# Changing a nanobody against the aspartate carbamoyltransferase regulatory chain

The target is the aspartate carbamoyltransferase regulatory chain from *Cuniculiplasma*.

Target sequence: MSEEKVLKINKISDGIVIDHINPGAALEVLSVLKINGRDKLTVSVLMNVPSKKDGTKDIVKVENRKLAKKELDLISIVSPNATINVIEKFEIKEKFSVRIPREVRSIIKCSNQNCVTNSKEPVESSFKIEIEKNSEKFRCHYCERTMDIKEVRESLMK

Starting nanobody, numbered sequentially rather than by an antibody scheme: QVQLVESGGGLVQAGGSLRLSCAASGLLIEYRSMGWFRQAPGKEREFVAAIDQDGNTDYADSVKGRFTISRDNSKNTQYLQMNSLKPEDTAVYYCAASRSDSLTNLSVYDYWGQGTQVTVSS

A model of the two together, with the target as the first chain:
Amino acid sequence: MSEEKVLKINKISDGIVIDHINPGAALEVLSVLKINGRDKLTVSVLMNVPSKKDGTKDIVKVENRKLAKKELDLISIVSPNATINVIEKFEIKEKFSVRIPREVRSIIKCSNQNCVTNSKEPVESSFKIEIEKNSEKFRCHYCERTMDIKEVRESLMK
Amino acid sequence: QVQLVESGGGLVQAGGSLRLSCAASGLLIEYRSMGWFRQAPGKEREFVAAIDQDGNTDYADSVKGRFTISRDNSKNTQYLQMNSLKPEDTAVYYCAASRSDSLTNLSVYDYWGQGTQVTVSS
């Protein structure tokens, strides 16, 4: 009998399970996905549960939901070790890890208030992500201003 | 287990058209970058076309304007429409899948089909 059968979490028929979220980050994940209870989605959140890989983890289950590329990018910034399980007809149809992309568009507001992307011009933000000394640096394509991952996450939570 | 299965290859006269299909199972193409590569005898496998999760496309210069990549997420299938075929298009065509946005880089593609032969006679 598998350990999975002793858990009190209902299986979902269709939707997304976001697994291996950093402990304490489940609410940040919901926030960047704009899931706040008013959209009538069935959401299950587990915080600080045991994980073989990570000691503890958070889990978010959302029924009848798909994830766009922009949303996957947001999850990767908030919880870079998360895994996505796509469920259809009670089966995992695909499972993959999020990956911080080399470039993101439209999801980060540049910290330089003089950047063209913060003006009234219809220019989307664009950032290249670089790994320097084991940390992510977000460099604006237009003004070259850099933001660290902490700064970006704080901006996303506003 | 992931499978990518190409079909639609065959023999065609120069100037003709073919449509290749790649049916996927074990992954969902809507969450992937999907590509087509080709390999002629004695040559290295080369990039042909790709489409990312957002629908952005990229093409090798040798096929721009003649080939069109597309996908149908409901059938979990991508397509390559090949028009104005030339003898130098003769190759085995491979379907490939990646999670990366580096569409033209062969090394980022995690899954590959077995290929379908396209032969263009002069």

All structures and binding outcomes here are computed predictions, and none has been measured.

## Candidate 1: Y31→W

Binder Y31, in CDR1, lies against target L67, V86 and F96 and hydrogen-bonds to the L67 backbone. Y31→W in the binder is expected to lower affinity sharply.

No reliable bound arrangement emerges. Tryptophan may be too large for this hydrophobic patch, and it lacks tyrosine's hydroxyl. The starting design remains the running best.

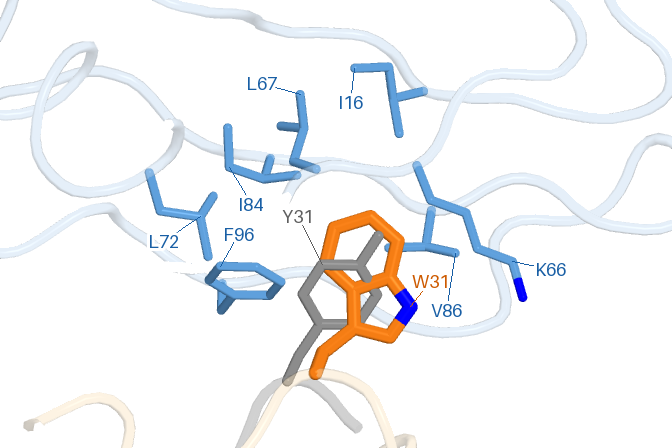
Y31→W, with the old side chain gray, the new one orange, and target residues including L67, V86 and F96 blue. These views use one predicted model apiece and draw its polar contacts as dashes; the description keeps to bonds found in a majority of the models.

## Candidate 2: L28→I and R99→K

Binder L28, in CDR1, touches target V86, K93 and E94, with a backbone hydrogen bond to E94. Binder R99, in CDR3, rests on target F96. Here's what the pair does to this binder: it greatly lowers predicted affinity.

The binder cannot be placed with confidence. Both changes preserve chemical class, so side-chain shape probably matters at one or both positions.

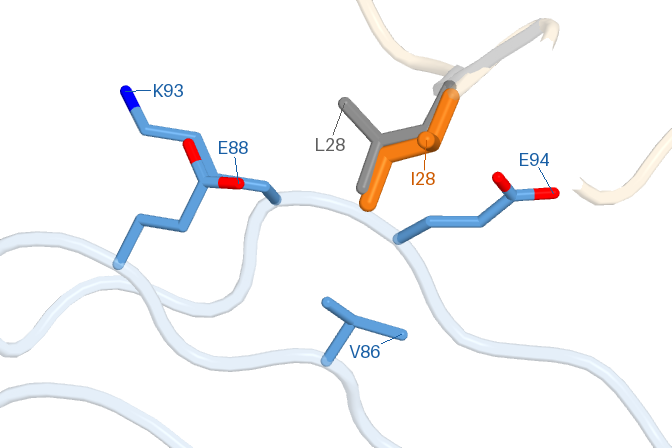
L28→I, overlaid on the earlier pose beside target V86, K93 and E94.

## Candidate 3: D101→E

Binder D101, in CDR3, forms a salt bridge with target K69. For binding to the target, D101→E is predicted to be inconsequential.

Glutamate keeps the bridge and hydrogen-bonds to the backbone of target R102, but it also approaches the negative target D73. These effects may cancel, and D101 stays.

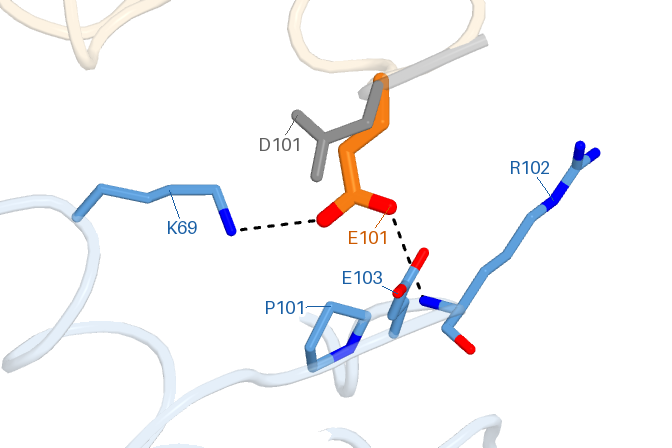
D101→E near target K69 and R102.

## Candidate 4: L28→W and R32→F

In CDR1, binder L28 contacts target V86, K93 and E94, while binder R32 forms a salt bridge with that same E94. Making both aromatic is expected to weaken binding severely.

The modelled complex is too uncertain to reveal contacts. Phenylalanine cannot form the bridge and tryptophan may crowd the target's strands, but their effects cannot be separated.

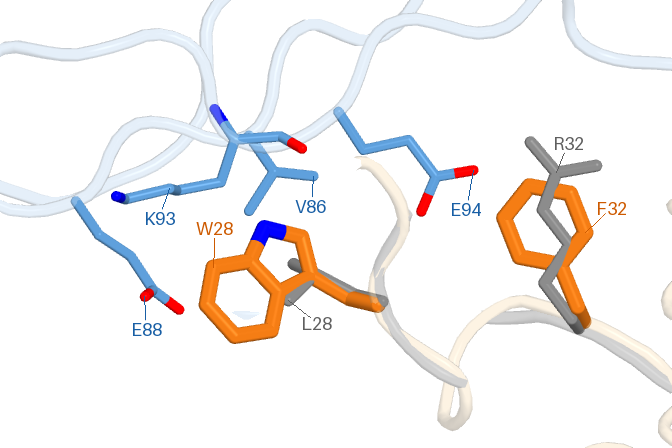
L28→W and R32→F, overlaid on the earlier pose beside target V86, K93 and E94.

## Candidate 5: E30→S

Binder E30, in CDR1, makes a salt bridge with target K66. Here's what E30→S does: it leaves predicted affinity about the same.

Serine has no lasting target contact, while a bridge appears between binder D110 and target R99. Either the original bridge contributes little or the new one compensates. The change is not kept.

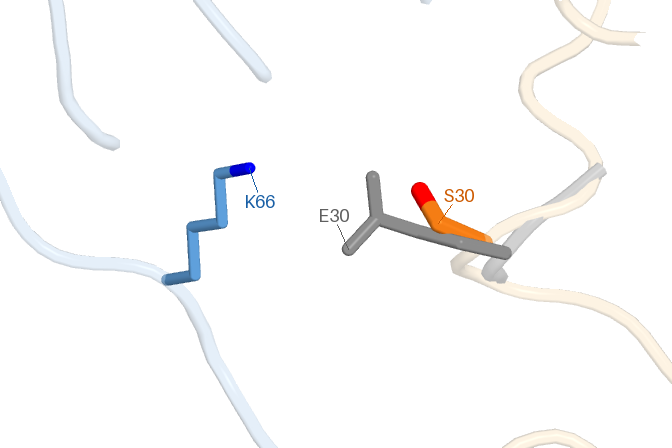
E30→S beside target K66.

## Candidate 6: Q53→M and S102→E

Binder Q53, in CDR2, leans on target K69, and binder S102, in CDR3, grazes target R102. For binding to the target, these changes are predicted to be beneficial.

M53 reaches target L72 as well as K69, whereas E102 finds no steady partner. Methionine's added hydrophobic contact is a plausible cause, although neither change is tested alone. Both enter the running best.

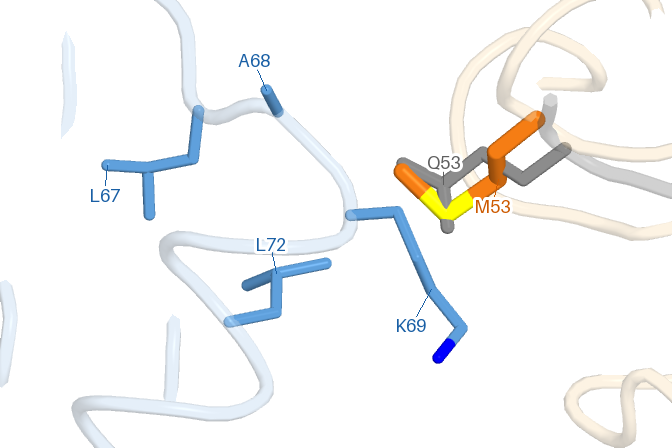
Q53→M among target A68, K69 and L72.

## Candidate 7: L28→M and M53→W

Binder L28 sits against target V86, K93 and E94, and binder M53 against the target helix at K69 and L72. The two changes are expected to lower affinity substantially.

M28 retains leucine's contacts, including the backbone hydrogen bond, but W53 loses L72. A rigid ring may fit the helix less well than flexible methionine, though a cost at position 28 remains possible.

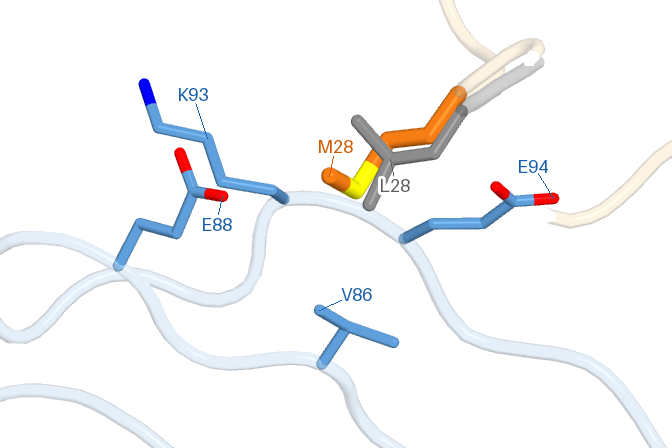
L28→M beside target V86, K93 and E94.

## Candidate 8: D52→G and S100→D

Neither binder D52, in CDR2, nor binder S100, in CDR3, touches the target consistently. Here's what changing them does: it raises predicted affinity.

D100 forms a salt bridge with target R102, and binder M53 gains contact with target A68. G52 still has no steady partner. The new charge pair probably helps, and glycine may let CDR2 settle closer. Both changes are carried forward.

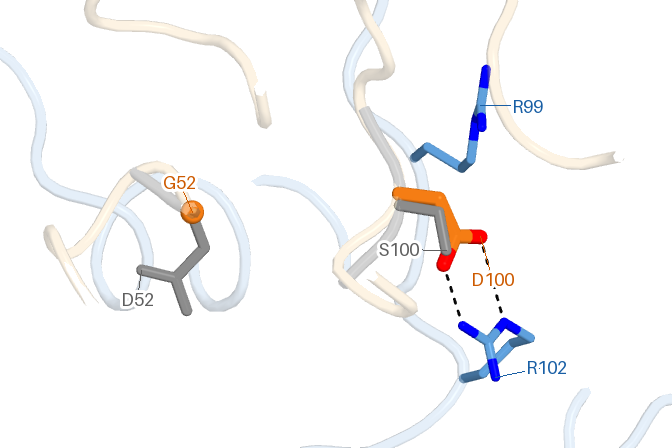
S100→D and D52→G with target R99 and R102.

## Candidate 9: D54→E and N105→D

Binder D54, in CDR2, now only brushes target K69, and binder N105, in CDR3, has no stable contact. For binding, this pair is computed to make little difference.

E54 lies against K69, while D105 remains unengaged. Binder Y31 gains target L72, but binder M53 loses target A68, perhaps an even trade. The running best stands.

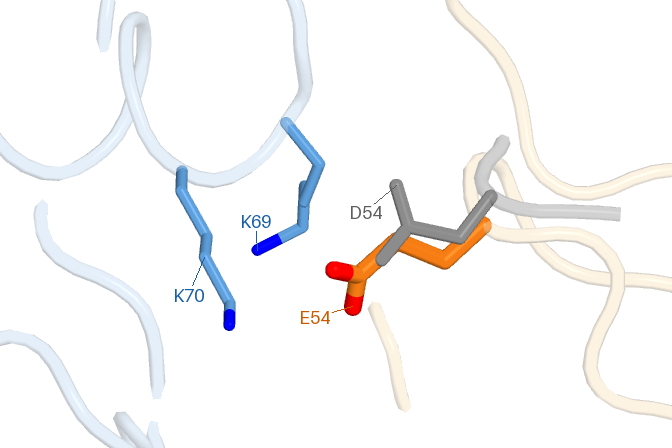
D54→E near target K69 and K70.

## Candidate 10: L27→E

Binder L27, in CDR1, makes glancing contact with target E94. L27→E is expected to lower affinity for the target.

E27 merely skims target K93 and K95. Its neighbour L28 loses both its contact with target V86 and its backbone hydrogen bond to E94. That disturbance seems to outweigh gains elsewhere, including a salt bridge from binder R99 to target E94.

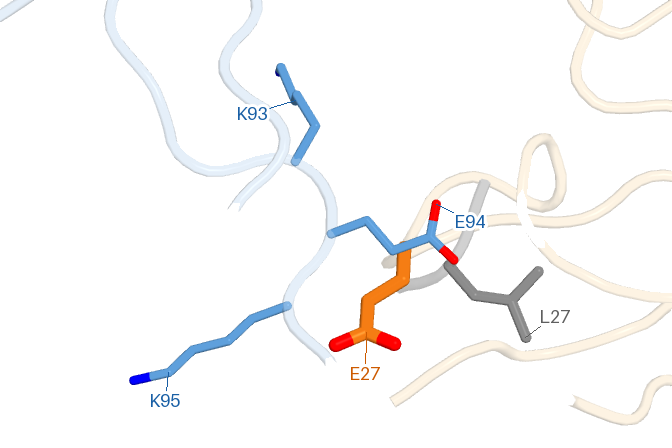
L27→E beside target K93, E94 and K95.

## Candidate 11: E30→Y

Binder E30 lies along target K66 and forms a salt bridge with it, but also sits near the negative target E88. Here's what E30→Y does to this binder: it improves predicted affinity.

Y30 keeps the packing against K66 without the like-charge encounter, and binder Y31 gains target L72. Serine also removed the charge, in an earlier design, with no predicted benefit, so the ring itself probably contributes. Y30 joins the running best.

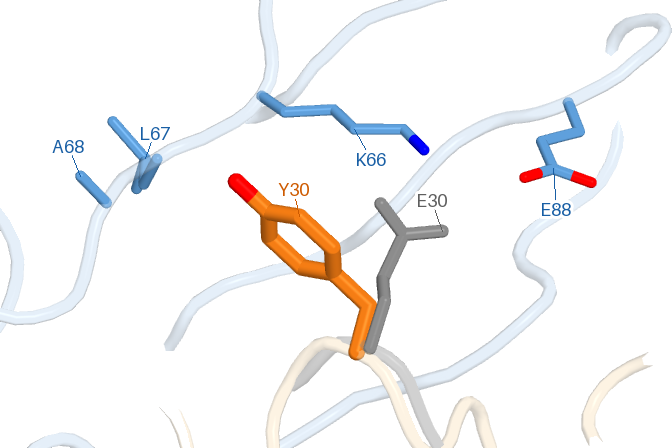
E30→Y near target K66 and E88.

## Candidate 12: L27→H and Y31→M

Binder L27 lightly touches target E94. Binder Y31 contacts target L67, L72, V86 and F96 and hydrogen-bonds to the L67 backbone. For binding to the target, these changes are predicted to be very harmful.

The binder shifts, leaving M31 without a steady contact. H27 hydrogen-bonds to target E88 and E94, but binder L28 loses V86 and its own bond to E94. Binder Y30 leaves target K66 for L67 and V86. Its move toward Y31's former partners suggests that this patch favors tyrosine, although H27 may also drive the rearrangement.

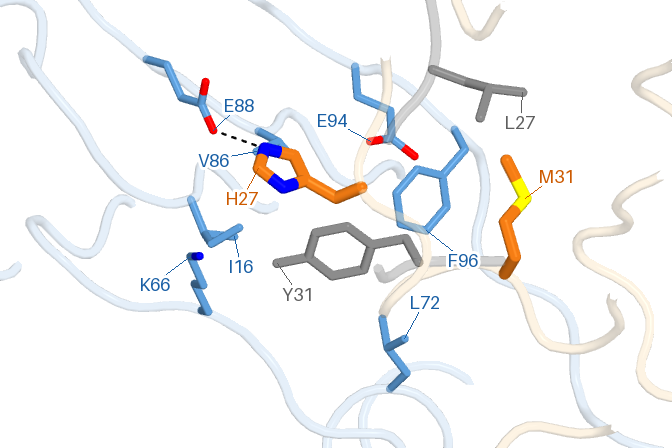
Y31→M and L27→H with target V86, E88, E94 and F96.

## Candidate 13: Y30→Q and R99→N

Binder Y30 rests on target K66. Binder R99 lies against target F96, close to the target's own positively charged R99. The changes are expected to reduce affinity greatly.

Q30 scarcely reaches K66, and N99 gives up F96 for faint contact with target S97 and R99. Binder D100 gains packing against target R99. The loss of broad side-chain contact at either changed position, or both, likely outweighs any relief from repulsion.

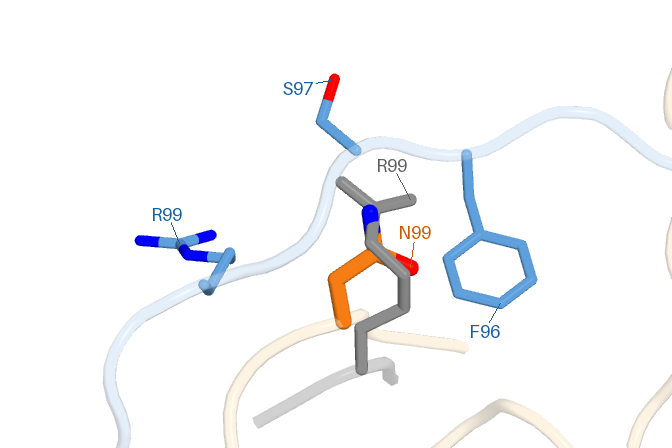
Binder R99→N near target F96, S97 and R99.

## Candidate 14: E102→Y

In the running best, binder E102 lies against target R102 and forms a salt bridge with it. Here's what E102→Y does: it keeps predicted affinity essentially unchanged.

Tyrosine preserves the packing without the bridge, and binder Y30 gains a hydrogen bond to the backbone of target L67. That bond, or the ring's contact with arginine, may compensate. E102 is retained.

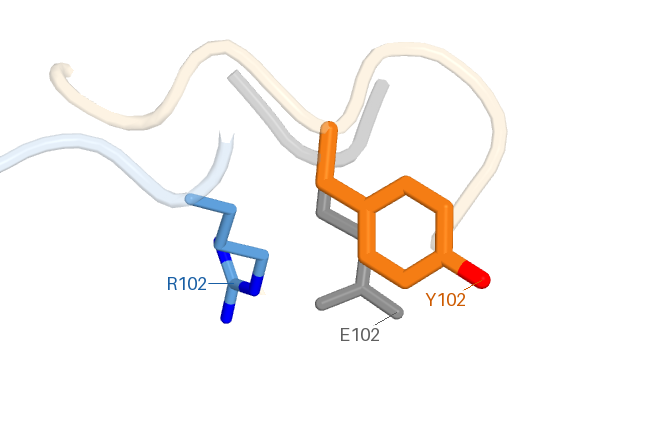
E102→Y beside target R102.

## Candidate 15: Y31→L

Binder Y31 spans target L67, L72, V86 and F96 while hydrogen-bonding to the L67 backbone. For binding, Y31→L is predicted to be severely harmful.

Leucine keeps only F96. Binder M53 also loses target A68 and L72, and binder E102 loses its packing against target R102. Hydrophobicity alone appears insufficient: tyrosine's reach and hydroxyl may help seat the other loops too.

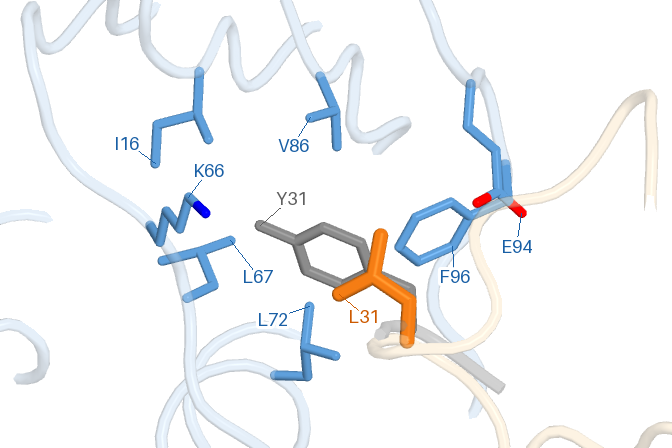
Y31→L among target L67, L72, V86 and F96.

## The design with E30→Y, D52→G, Q53→M, S100→D and S102→E

Candidate 11 is the best overall. Its interface is modelled with confidence, and it is predicted to bind far better than the starting nanobody.

Final sequence: QVQLVESGGGLVQAGGSLRLSCAASGLLIYYRSMGWFRQAPGKEREFVAAIGMDGNTDYADSVKGRFTISRDNSKNTQYLQMNSLKPEDTAVYYCAASRDDELTNLSVYDYWGQGTQVTVSS

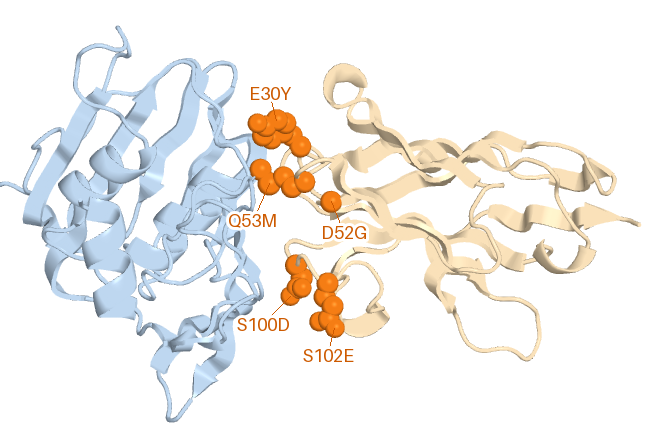
The final complex, with the target pale blue, the binder pale orange and side chains that differ from the start as orange spheres.

## What this target wants from a binder

The predictions favor an interface anchored by CDR1. The clearest preference is tyrosine at binder position 31, covering target L67, L72, V86 and F96 while bonding to the L67 backbone. Binder L28 and R32 hold target E94 through a backbone hydrogen bond and a salt bridge, respectively, though the evidence for keeping them comes mainly from paired changes. At binder position 30, tyrosine against target K66 is favored over glutamate.

Around this anchor, the predictions favor flexible, hydrophobic M53 on target A68, K69 and L72, and the long side chain of binder R99 on target F96. Acidic CDR3 residues complement the nearby positive charges: binder D100 pairs with target R99 and R102, binder D101 with target K69, and binder E102 with target R102. This region has some latitude, tolerating glutamate at binder position 101 and tyrosine at 102.

The predictions argue against replacing binder Y31, putting glutamate at position 27, or making combined changes that replace L28 or shorten binder R99. A new salt bridge or hydrogen bond appears to be a poor exchange for disturbing the CDR1 anchor.